The binder covered a patch on a Micromonospora kinase where a helix runs beside an exposed strand edge, combining hydrophobic surface, charged side chains and backbone available for pairing. No binder described here was made or assayed; structures and effects on binding alike are computed.

Target sequence: MRAGVILYGPPVEDTITAALRELDHRFALFPRVKAGAGRTDGYRMVSHEHFDELREQGEIIWENRRYGSVYGVEKSLLLSLADRSVPVLHLGQPAAIGAVREATPSIRWVVVSLWCPRRIAAARIVARKTGDAGDRLTAWDETEPLPSADMEFDTAAAEPAAIARTIRAWLQEGGADSQQRI

Starting binder: MSEDDFEDLLPIRDPPVRAVLRVFFEIPANFRVKLTVPGPDGTRYVYIFEFKNGRLLSKKFYEER

The binder's second helix lay against the target helix bearing Arg165, Thr166 and Trp170, while its first strand paired with the target backbone at Asp150 and Glu152. Each step was compared with the incumbent, the best design so far.

The first step, Pro15Ala in the binder's second helix, left predicted affinity about level. Both residues only grazed target Glu173. Elsewhere, binder Arg32 lost its salt bridge to target Asp154 without evident cost. The starting design remained the incumbent.

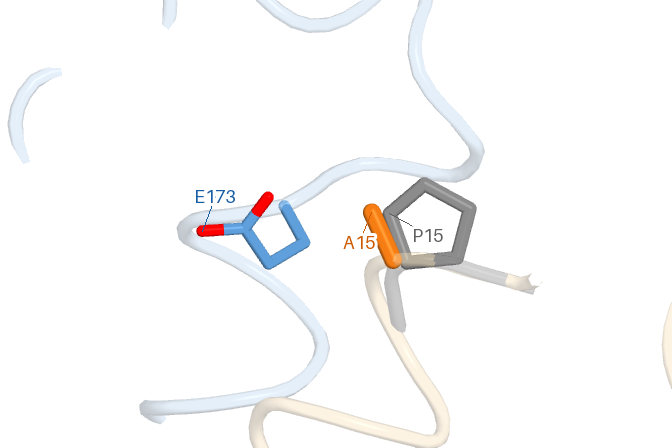
Pro15Ala beside target Glu173, with the old side chain gray, the new one orange and target residues blue. Here and below, any dashes link polar atoms that lie close in one sampled model; the text goes by what most predictions agree on, which may be fewer bonds.

With Leu35Gln, in the binder's first strand, predicted affinity fell. Leucine had packed against target Met151 and Trp170, whereas the glutamine variant could not be placed reliably on the target. A polar amide probably suited those hydrophobic neighbours poorly, and leucine stayed.

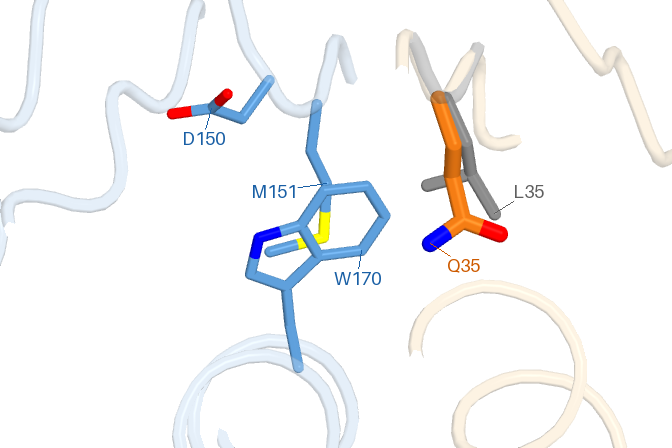
Leu35Gln with target Asp150, Met151 and Trp170.

Val33Ile and Gly42Leu together made little difference to the modelled interface. In the first strand, isoleucine rested on target Phe153 as valine had, while loop position 42 made no lasting contact either way. Binder Phe31 gained packing against target Ile163, but neither replacement was kept.

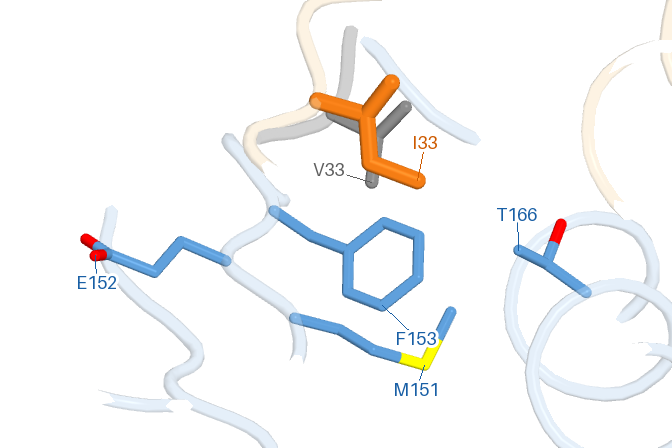
Val33Ile among target Met151, Glu152, Phe153 and Thr166.

The next step combined Pro16His and Phe31Tyr, and predicted affinity rose. In the binder's second helix, histidine retained proline's packing on target Trp170 and Glu173, lost that on Gly175, and added a hydrogen bond to the Trp170 backbone, which proline cannot donate. In the first strand, tyrosine kept contact with target Phe153 and reached Ala158, giving up phenylalanine's packing on Thr166 and backbone bond with Ala157. The salt bridge from binder Arg32 to target Asp154 also disappeared. The histidine's bond may have helped, but neither replacement was tried alone. Both entered the incumbent.

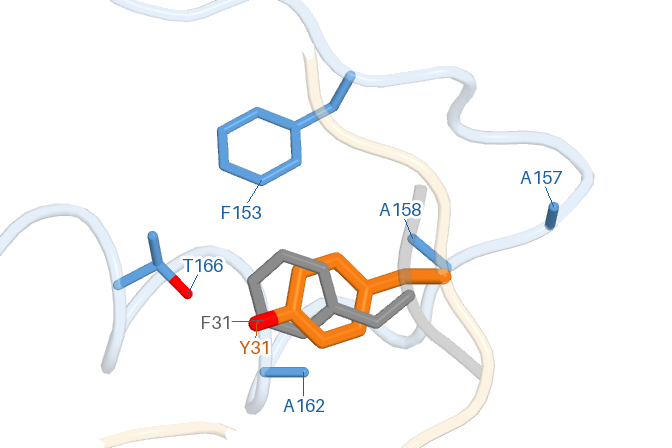
Phe31Tyr with target Phe153, Ala157, Ala158, Ala162 and Thr166.

Predicted affinity decreased sharply with His16Ile and Val33Tyr. No dependable binding arrangement emerged to succeed the histidine's contacts with target Trp170 and Glu173 or the valine's with Phe153. Isoleucine has no side-chain hydrogen bond donor, and tyrosine may have been too bulky where valine and isoleucine had fitted. Either could have been responsible, and both were discarded.

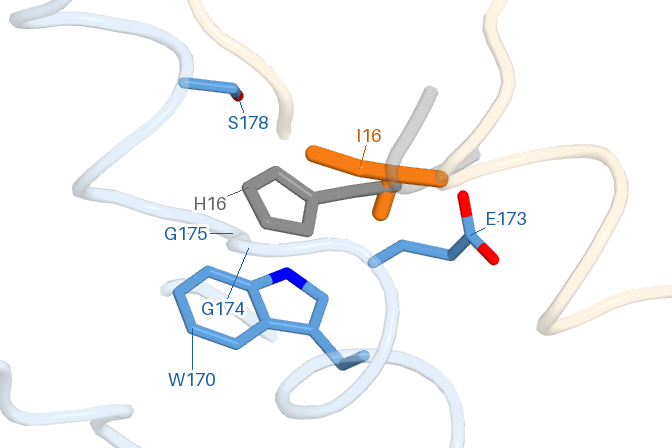
His16Ile near target Trp170, Glu173, Gly174 and Gly175.

Thr36Val, in the binder's first strand, was predicted to be roughly neutral. Losing the hydroxyl removed a hydrogen bond to the backbone of target Ala149, but main-chain pairing with Asp150 survived. The hydroxyl therefore seemed dispensable, although the incumbent kept threonine.

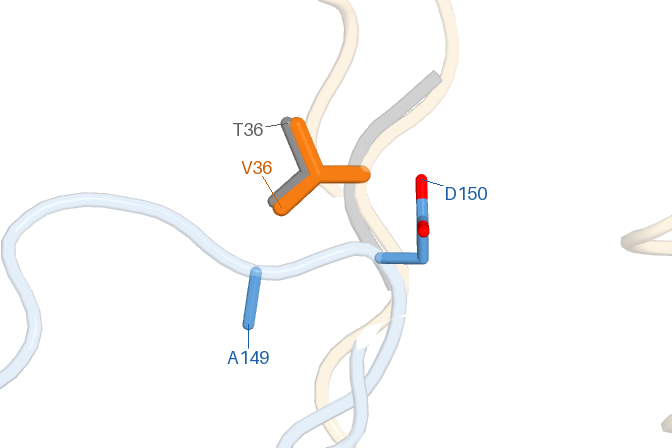
Thr36Val beside target Ala149 and Asp150.

The modelled interface improved with Ile27Asp, in the loop after the binder's second helix. Isoleucine had merely packed against target Arg165; aspartate formed a salt bridge with it. Binder Val20 also gained packing on target Trp170, and Arg32 on Asp154, while Tyr31 lost contact with Phe153. Answering the arginine's positive charge was the likeliest source of this single replacement's benefit, and the design became the incumbent.

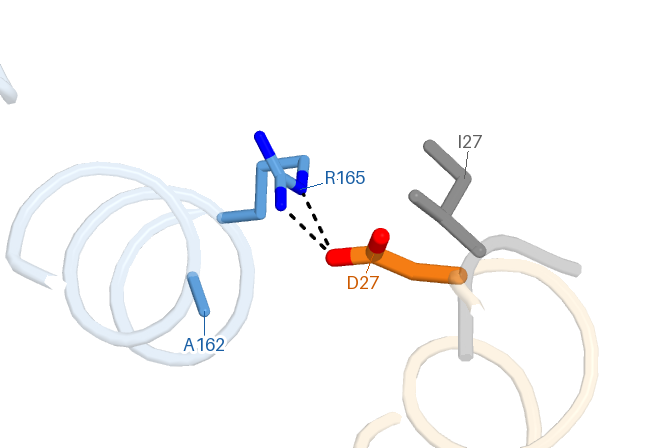
Ile27Asp with target Ala162 and Arg165.

Together, Ala19Pro and Arg32Glu were expected to hurt binding badly. Proline extended alanine's packing on target Glu173 to Ala169, but proline within a helix tends to distort it. In the first strand, arginine had packed on target Asp154 and paired with its backbone; glutamate only brushed Glu152, Phe153 and Asp154, perhaps repelled by the acids. Binder Tyr31 and Leu35 gained contacts, while helix residues His16, Val20 and Phe24 lost some. The two effects could not be separated, and the incumbent stood.

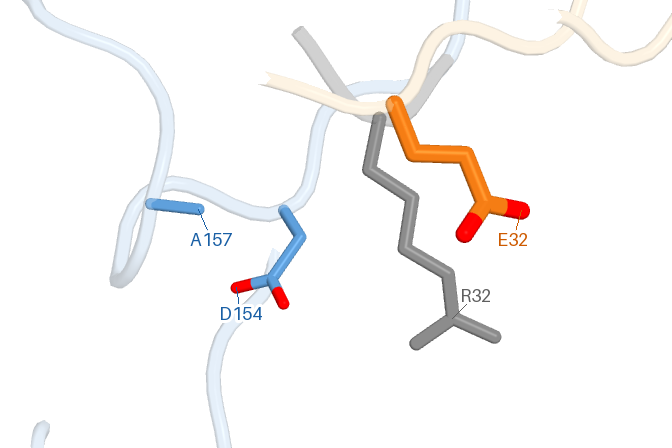
Arg32Glu near target Asp154 and Ala157.

Arg32Lys on its own barely moved predicted affinity. Lysine preserved both the backbone bond and the packing with target Asp154, suggesting that either long, positive side chain could serve. Arginine was retained.

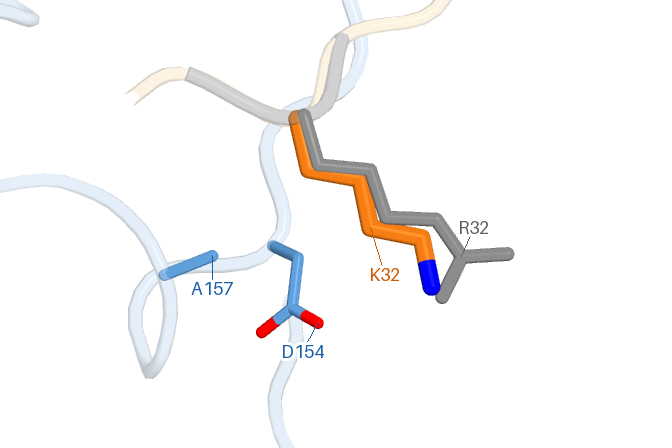
Arg32Lys near target Asp154 and Ala157.

Pairing Glu7Ile with Arg32Lys likewise left the modelled interface about as good as before. Position 7, in the binder's first helix, had no consistent target contact as either residue, and lysine again reproduced arginine's interactions with target Asp154. Neither was adopted.

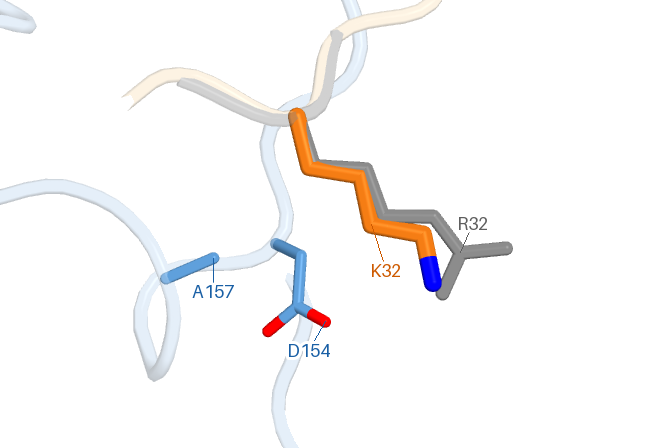
Arg32Lys, made alongside Glu7Ile, with target Asp154 and Ala157.

Ala19Arg and Leu35Ala came next, and predicted affinity fell steeply. Arginine exchanged alanine's packing on target Glu173 for packing on Ala169 and Gln172, and hydrogen-bonded to the backbone of Ala169, Trp170 and Gln172. Ala35 touched target Trp170 but lacked leucine's contact with Met151. Binder Tyr31 gained contacts, including a hydrogen bond to target Thr166, while His16 lost Glu173, Phe24 lost Thr166, and Arg32 lost its backbone bond with Asp154. Given the glutamine result, removing leucine was a plausible cause, though the bulky arginine may also have shifted the helix. Both replacements were dropped.

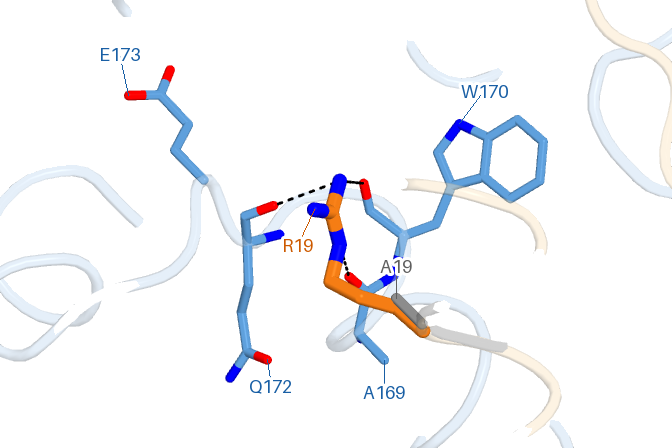
Ala19Arg with target Ala169, Trp170, Gln172 and Glu173.

Predicted affinity held roughly steady with Val20Ala, in the binder's second helix. Valine had packed on target Thr166 and Trp170, whereas alanine scarcely reached Thr166. New packing by binder Ala19, Val23 and Leu35 on the target helix may have compensated. Valine stayed.

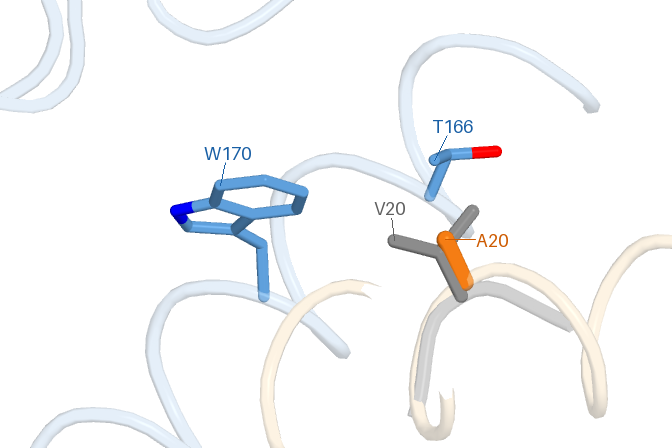
Val20Ala facing target Thr166 and Trp170.

Arg44Leu, in the binder's second strand, was expected neither to help nor to hurt appreciably. A hydrogen bond to target Ser148 gave way to a glancing contact, so this peripheral bond apparently contributed little. The incumbent was unchanged.

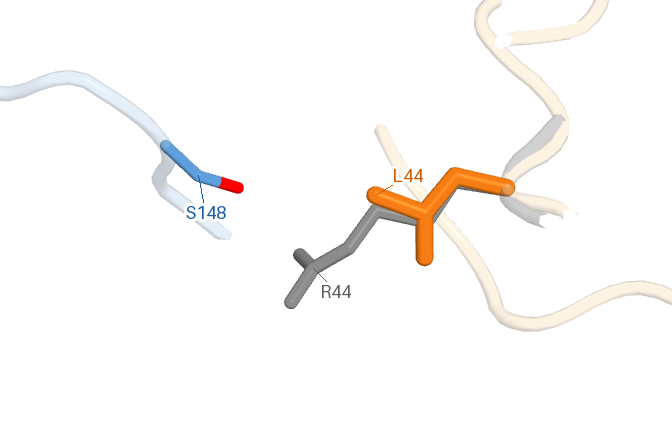
Arg44Leu beside target Ser148.

Lys60Arg, in the binder's third strand, also had little predicted effect. It preserved the charge, and neither side chain engaged the target steadily. It was not carried forward.

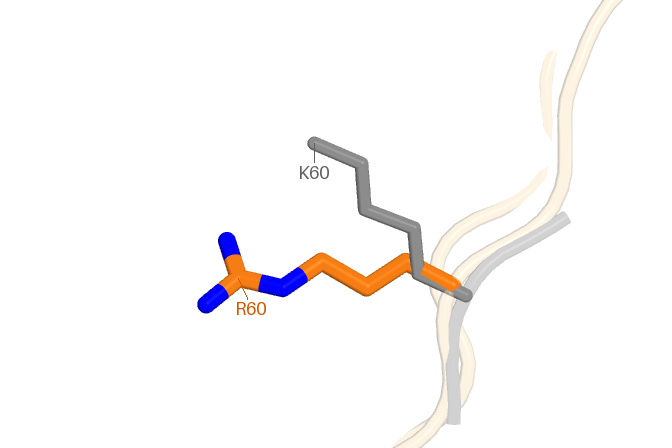
Lys60Arg, with no target residue near enough to be drawn.

With Glu64Arg, further along that strand, predicted affinity stayed much the same. Glutamate had made no persistent contact, and arginine only skimmed target Pro147 and Ser148. Binder Ala19 and Tyr31 gained contacts while Val20, Phe24 and Arg32 lost some, shifts that this light touch did not readily explain. Glutamate remained.

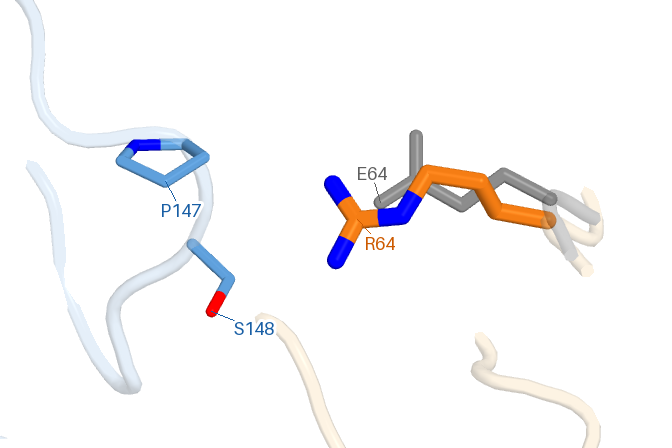
Glu64Arg near target Pro147 and Ser148.

The best design overall carried Pro16His, Ile27Asp and Phe31Tyr. Its interface was modelled with confidence, and its predicted affinity was far above that of the start.

Final binder: MSEDDFEDLLPIRDPHVRAVLRVFFEDPANYRVKLTVPGPDGTRYVYIFEFKNGRLLSKKFYEER

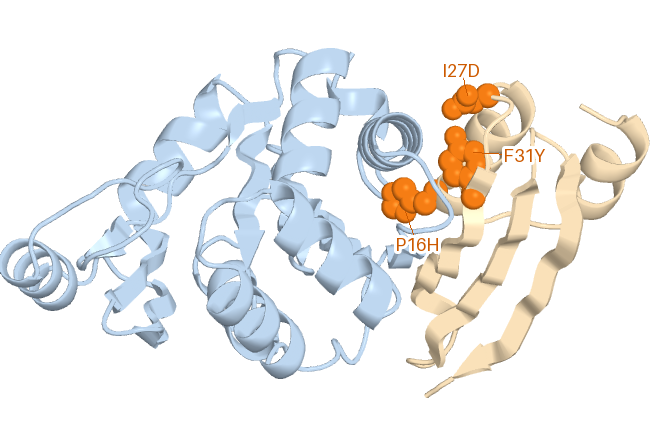
The final complex, with the target pale blue, the binder pale orange and side chains differing from the start as orange spheres.

Against this target, the predictions favor a binder strand whose positions 32, 34 and 36 pair with the backbone of target Asp154, Glu152 and Asp150. Between and beside them belong moderately sized hydrophobic residues: valine or isoleucine at 33 on Phe153, leucine at 35 on Met151, and valine at 37 on Trp170. Arginine or lysine suits position 32.

Facing the target helix, they favor aspartate at binder position 27 opposite Arg165, the clearest single gain. His16 against Trp170 and Glu173 and Tyr31 against Ala162 are supported only as a pair. Binder Ala19, Val20 and Phe24 complete the packing, with alanine tolerated at 20.

The predictions argue most directly against a polar residue such as glutamine at 35. Isoleucine at 16, proline or arginine at 19, glutamate at 32, tyrosine at 33 and alanine at 35 also warrant caution, although each was seen only alongside another replacement.